# Reshaping a helical minibinder against a YaeQ family protein

The surface covered by this binder was a stretch of beta strands and neighboring loops on a YaeQ family protein from Bdellovibrionota. Leucines, tyrosines and serines lay along the strands, with an arginine beside a loop rich in aspartates. A 72-residue minibinder met this surface with two helices.

Target sequence: MAIGATIFKVNLNLSNLNSHYYDDFNLTIAKHPSENDERMMYRIIAFLFCAHQDLELTKGLSSTEEPDLWQRDITGRIIHWIELGLPDERRIKQACGKSDNVTIFTYHENKTQEWITKISASFKNNDKVKIYHINTLEGPQIESLIKKSMRLSALIEENILYLSDDDDRIGIEFKELL

Starting binder: NELEKALEAYMRLANQLIKQMEKAAEKIKDPSVSEEEKEKAAKKYKDAAKLLPKILKKIAKQAEKVEEELEQ

Every structure and every effect on binding described here came from computation, not experiment. In each round, a script made one or more swaps in the best design so far, called the reference.

## Round 1: Position 58

The first swap was K to R at position 58, in helix 2, where the lysine lay against target E157 in a salt bridge. Given this swap, binding was expected to be about unaltered. Arginine kept the same contacts, suggesting that either positive side chain could serve. The starting design remained the reference.

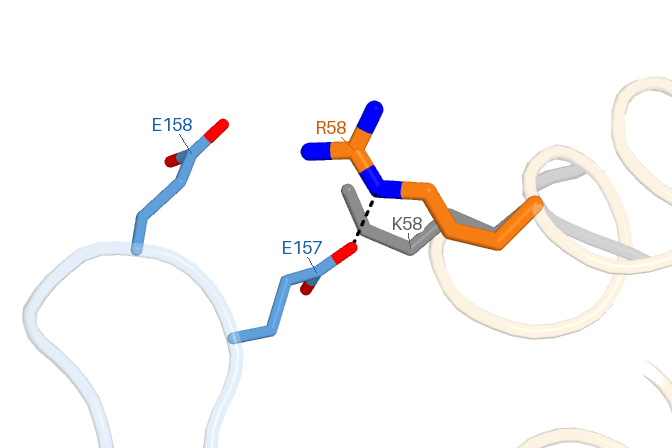
K to R at position 58, with the old side chain gray, the new one orange, and target E157 and E158 blue. These views use one predicted model apiece and draw its polar contacts as dashes; a bond that most other predictions lack is treated as absent in the text.

## Round 2: Position 9

A to K at position 9 replaced a helix 1 alanine that only grazed target S15, L17 and L155. Engineered into the reference, the swap greatly loosened predicted binding. The variant could not be placed reliably on the target, though a long, charged side chain plausibly fitted poorly in this partly greasy space.

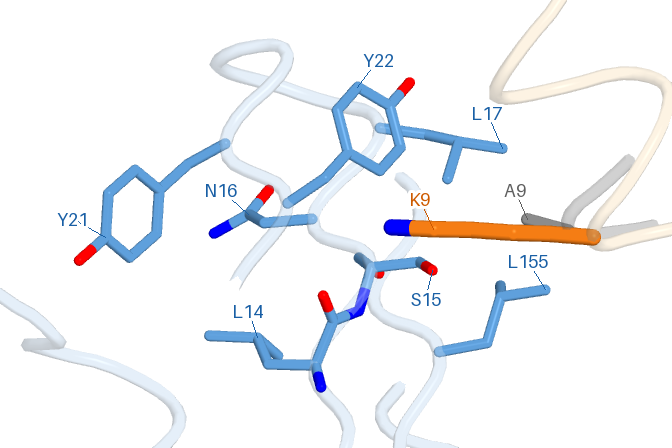
A to K at position 9, laid onto the earlier design's pose near target S15, L17, Y22 and L155.

## Round 3: Position 9

A to I at position 9 put a branched hydrocarbon in place of the same lightly touching alanine. The modelled complex held together far less tightly than the reference. Isoleucine pressed against target S15, L17, Y22 and L155, but binder L13, Q16 and K23 lost contacts farther along the helix. The added bulk may have shifted the helix from its seat.

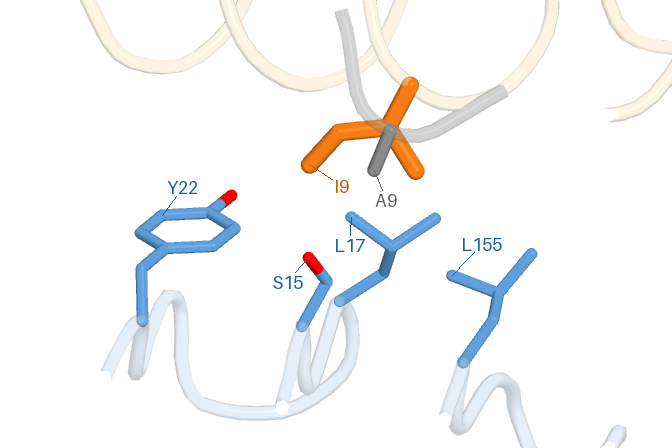
A to I at position 9, with target S15, L17, Y22 and L155.

## Round 4: Position 12

R to Q at position 12 changed a helix 1 residue that hydrogen-bonded to target S15. The swap was worth a look because it hardly moved predicted binding. Glutamine bonded to target N13 and S153 instead, apparently an even trade among polar partners. The reference kept its arginine.

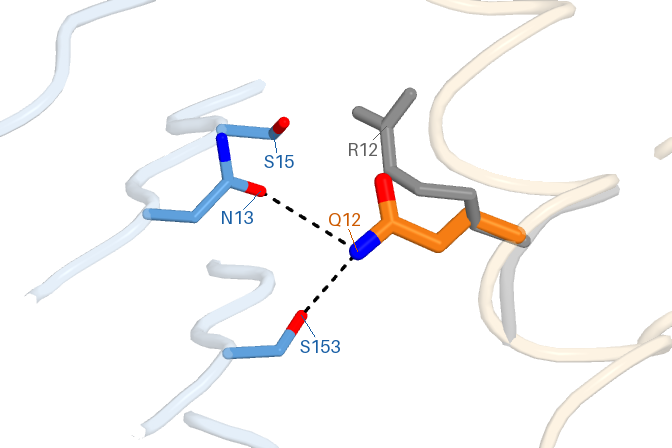
R to Q at position 12, with target N13, S15 and S153.

## Round 5: Positions 5, 6 and 10

This round combined K to R at position 5, A to T at position 6 and Y to F at position 10, all in helix 1. Binder K5 rested on target Y22, while A6 touched target L17 and made a backbone hydrogen bond to target Y22. Binder Y10 lay against target L17 and E157, hydrogen-bonding to the latter.

The variant was predicted to bind far worse. The packing partners survived, and T6 hydrogen-bonded to target Y22, but F10 lacked the hydroxyl needed to bond with target E157. That loss may have mattered, although no swap was tested separately.

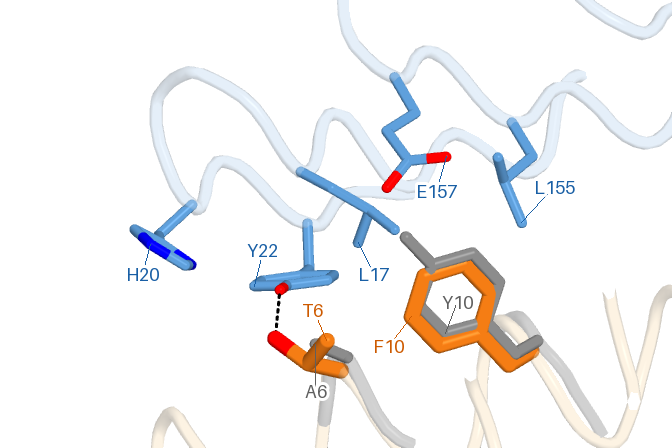
Y to F at position 10 and A to T at position 6, with target L17, Y22 and E157.

## Round 6: Position 2

E to N at position 2 altered the start of helix 1, where glutamate leaned on target H20. Given this swap, the variant was expected to surpass the reference in binding, and it became the new reference. Asparagine touched the same histidine, so the contacts did not explain the gain.

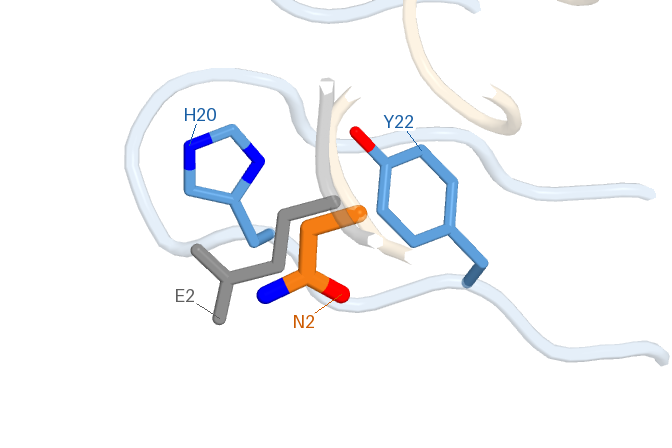
E to N at position 2, with target H20 and Y22.

## Round 7: Positions 6, 12 and 13

Helix 1 received A to L at position 6, R to E at position 12 and L to S at position 13. In the current reference, A6 touched target L17, R12 hydrogen-bonded to target N13, and L13 nestled against target L155 and Y162. With these swaps, expected binding was greatly diminished.

Binder L6 still met target L17, but E12 had no stable partner, and S13 exchanged hydrophobic packing for a hydrogen bond to target R169. Contacts along the aspartate loop also rearranged. Losing the leucine's packing and adding an acid near an acidic target were both plausible costs.

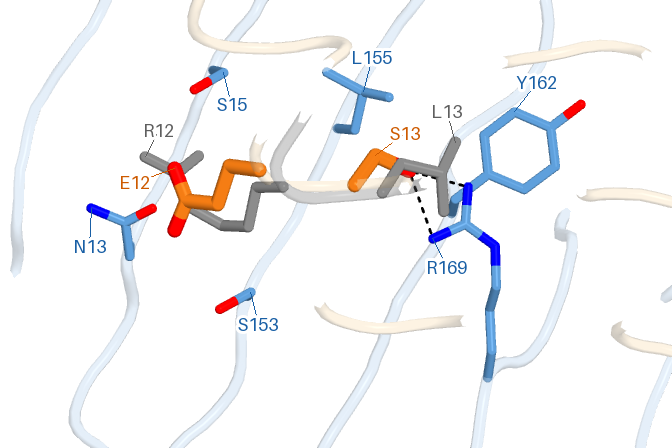
L to S at position 13 and R to E at position 12, with target N13, L155, Y162 and R169.

## Round 8: Position 20

Q to L at position 20 replaced a helix 1 glutamine that hydrogen-bonded to target R169. Built into the reference, the swap tightened predicted binding and was carried forward. Leucine settled against target D167 and D168, and binder K44 gained a hydrogen bond to the backbone of target D167. Even charged residues offer carbon surfaces, and leucine probably fitted those of this loop.

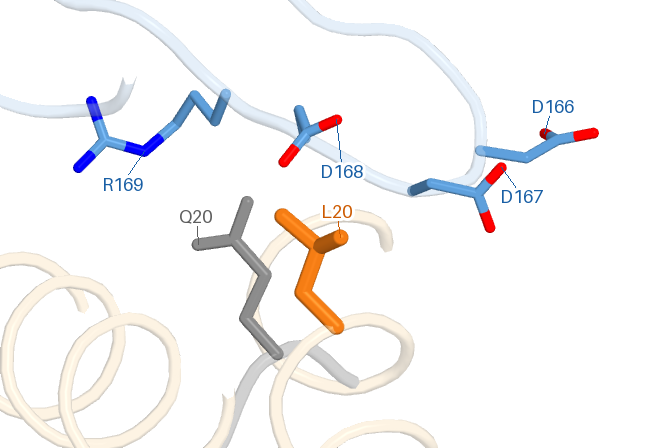
Q to L at position 20, with target D166, D167, D168 and R169.

## Round 9: Position 13

L to F at position 13 enlarged the helix 1 side chain resting on target L155 and Y162. The modelled complex held about as tightly as the reference, and leucine stayed. Phenylalanine also reached target R169, but binder A6, A9 and Q16 lost contacts, perhaps cancelling the benefit.

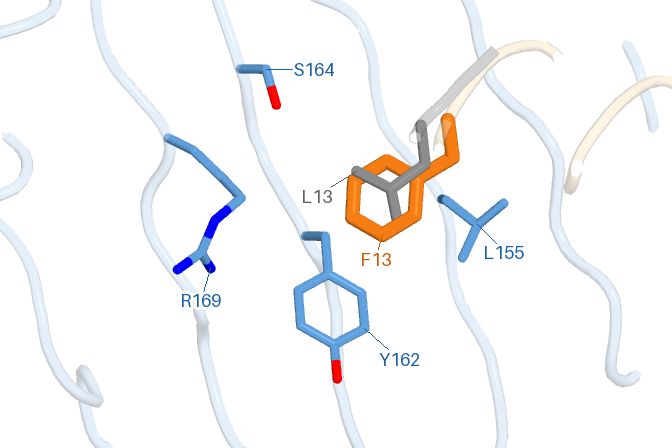
L to F at position 13, with target L155, Y162, S164 and R169.

## Round 10: Position 47

D to E at position 47 lengthened a helix 2 acid that brushed target E138, G139 and R169. The swap merited a look, as it left predicted binding about level. Glutamate lay against target E138, where repulsion between like charges may have offset the added packing. It was not kept.

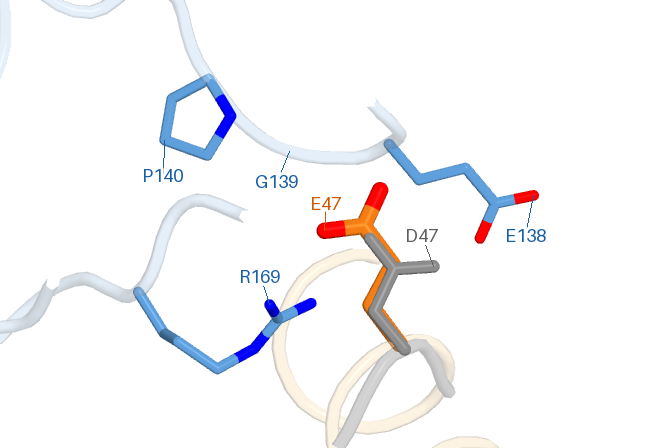
D to E at position 47, with target E138, G139 and R169.

## Round 11: Positions 5, 10 and 51

Next came K to G at position 5, Y to S at position 10 and L to F at position 51. Binder K5 touched target Y22, Y10 engaged target L17 and E157, and L51, in helix 2, sat against target Y162 and R169.

The variant bound far worse in the prediction, and no trustworthy arrangement of the complex emerged. Lost packing, a helix loosened by glycine or crowding by phenylalanine could each have contributed.

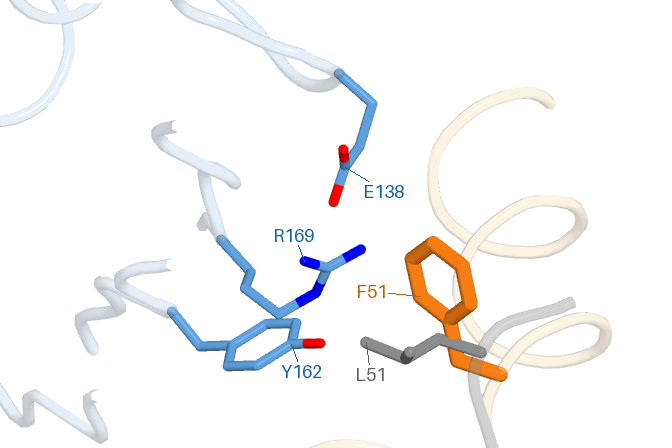
L to F at position 51, laid onto the earlier design's pose near target E138, Y162 and R169.

## Round 12: Position 6

A to V at position 6 changed the alanine that touched target L17 and made a backbone hydrogen bond to target Y22. Given this swap, the variant was expected to roughly equal the reference in binding. Valine retained the packing without the hydrogen bond, suggesting room for a slightly larger group. The reference was unchanged.

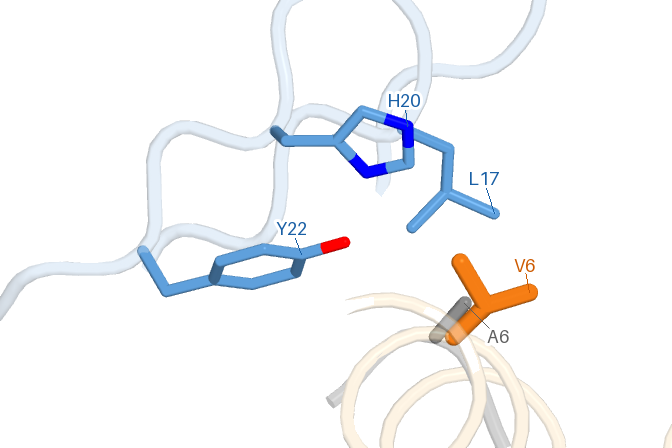
A to V at position 6, with target L17, H20 and Y22.

## Round 13: Positions 6, 16 and 48

A to V at position 6 returned alongside Q to I at position 16 and A to D at position 48. Binder A6 contacted target L17 and Y22, Q16 in helix 1 hydrogen-bonded to target S153 and S164, and A48 in helix 2 had no lasting contact. With these swaps, expected binding improved, and all three entered the reference.

V6 rested on target L17, I16 only skimmed the serines, and D48 formed a salt bridge with target R169, which binder L20 now also touched. Since valine alone had been neutral, the bridge was a likely contributor, but its effect was not separated from that of I16.

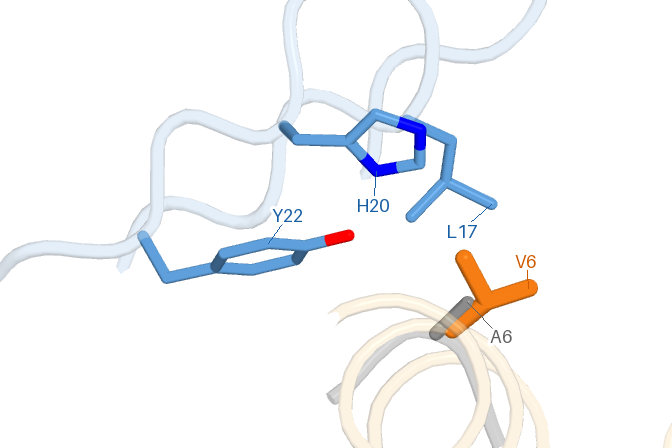
A to V at position 6 in the combined variant, with target L17, H20 and Y22.

## Round 14: Positions 17, 20 and 47

The swaps were L to F at position 17, L to E at position 20 and D to N at position 47. In helix 1, binder L17 touched target R169 and L20 covered target D167, D168 and R169, while D47 in helix 2 sat near target E138. Introduced together, the swaps sharply loosened predicted binding.

F17 still met target R169, E20 formed a salt bridge with it, and N47 had no consistent partner. Binder K23 lost its hydrogen bond to the backbone of target D166, and K44 its bridge to target D168. The aspartate loop may have repelled the new glutamate, though the other swaps could have shared the blame.

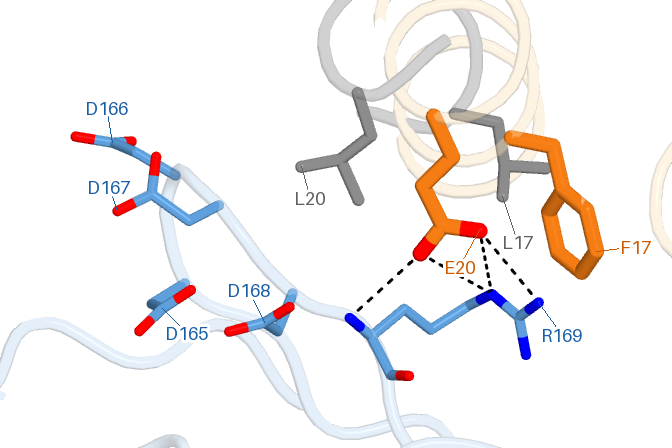
L to E at position 20 and L to F at position 17, with target D165 through R169.

## Round 15: Position 9

A to Y at position 9 replaced the alanine now tucked against target L155. The modelled complex was far less tightly bound than the reference. Tyrosine contacted target S15, L17 and Y22 instead, while binder V6 and R12 lost their holds. As with lysine and isoleucine, excess size seemed the likeliest cause.

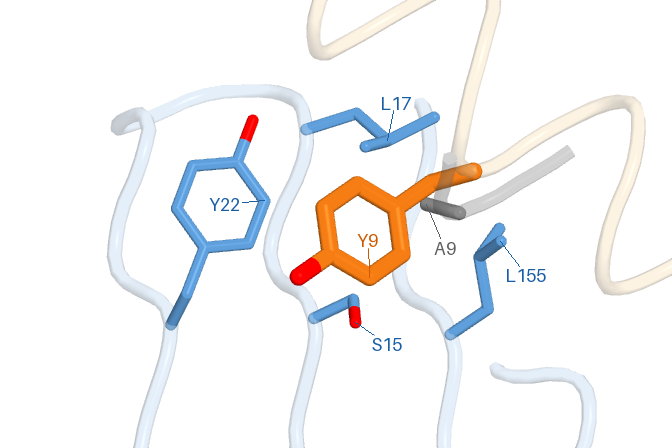
A to Y at position 9, with target S15, L17, Y22 and L155.

## Round 16: Position 51

L to K at position 51 put a charge where leucine lay against target Y162 and R169. The swap was worth a look because it impaired predicted binding. Lysine made a salt bridge with target E157 and a hydrogen bond to target Y162, but these apparently could not repay the lost hydrophobic packing.

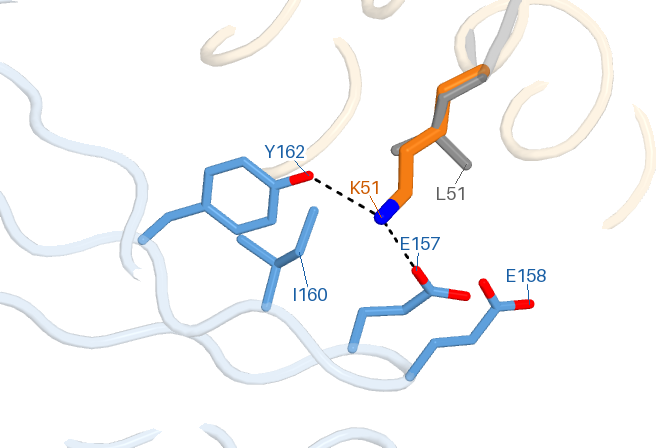
L to K at position 51, with the old binder laid onto the new pose near target E157 and Y162.

## Round 17: Position 48

D to K at position 48 reversed the charge of the residue paired with target R169. The variant was predicted to bind worse. Lysine bridged to target D168 instead, which suggested that pairing with the arginine was more valuable here.

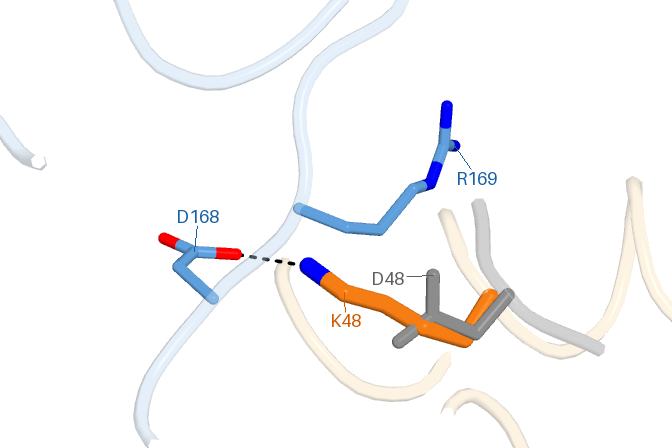
D to K at position 48, with target D168 and R169.

## The resulting design

The best design was the one from round 13: NNLEKVLEAYMRLANILIKLMEKAAEKIKDPSVSEEEKEKAAKKYKDDAKLLPKILKKIAKQAEKVEEELEQ

It carried N2, V6, I16, L20 and D48 in place of the starting residues. It was predicted to bind far better than the start, with a confidently modelled interface.

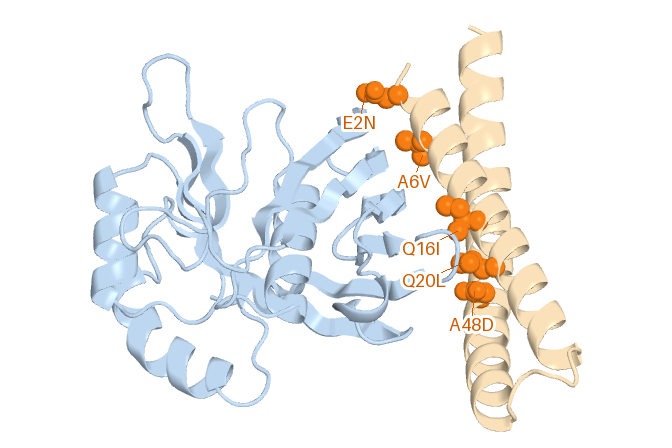
The whole final complex, with the target pale blue, the binder pale orange and the side chains that differ from the start as orange spheres.

## What this target wants from a binder

The predictions favored a close hydrophobic fit over the strands. Binder position 9 did best as alanine, with every larger replacement faring far worse. Position 6 accepted alanine or valine against target L17, position 13 accepted leucine or phenylalanine against target L155 and Y162, and position 51 preferred leucine to lysine. Binder Y10 looked worth keeping for its packing and its hydrogen bond to target E157, although it was only changed alongside other residues.

Around target R169 and the aspartate loop, the predictions favored leucine at binder position 20 and aspartate over lysine at 48, with binder K23 and K44 pairing with the loop's acids. Elsewhere, asparagine beat glutamate at position 2, while position 12 tolerated arginine or glutamine and position 58 lysine or arginine.

The models argued against bulk at position 9, positive charge at 48 or 51 and, less certainly, serine at 13 or an acid at 20. New salt bridges did not guarantee better predicted binding, particularly when they came at the expense of hydrophobic packing.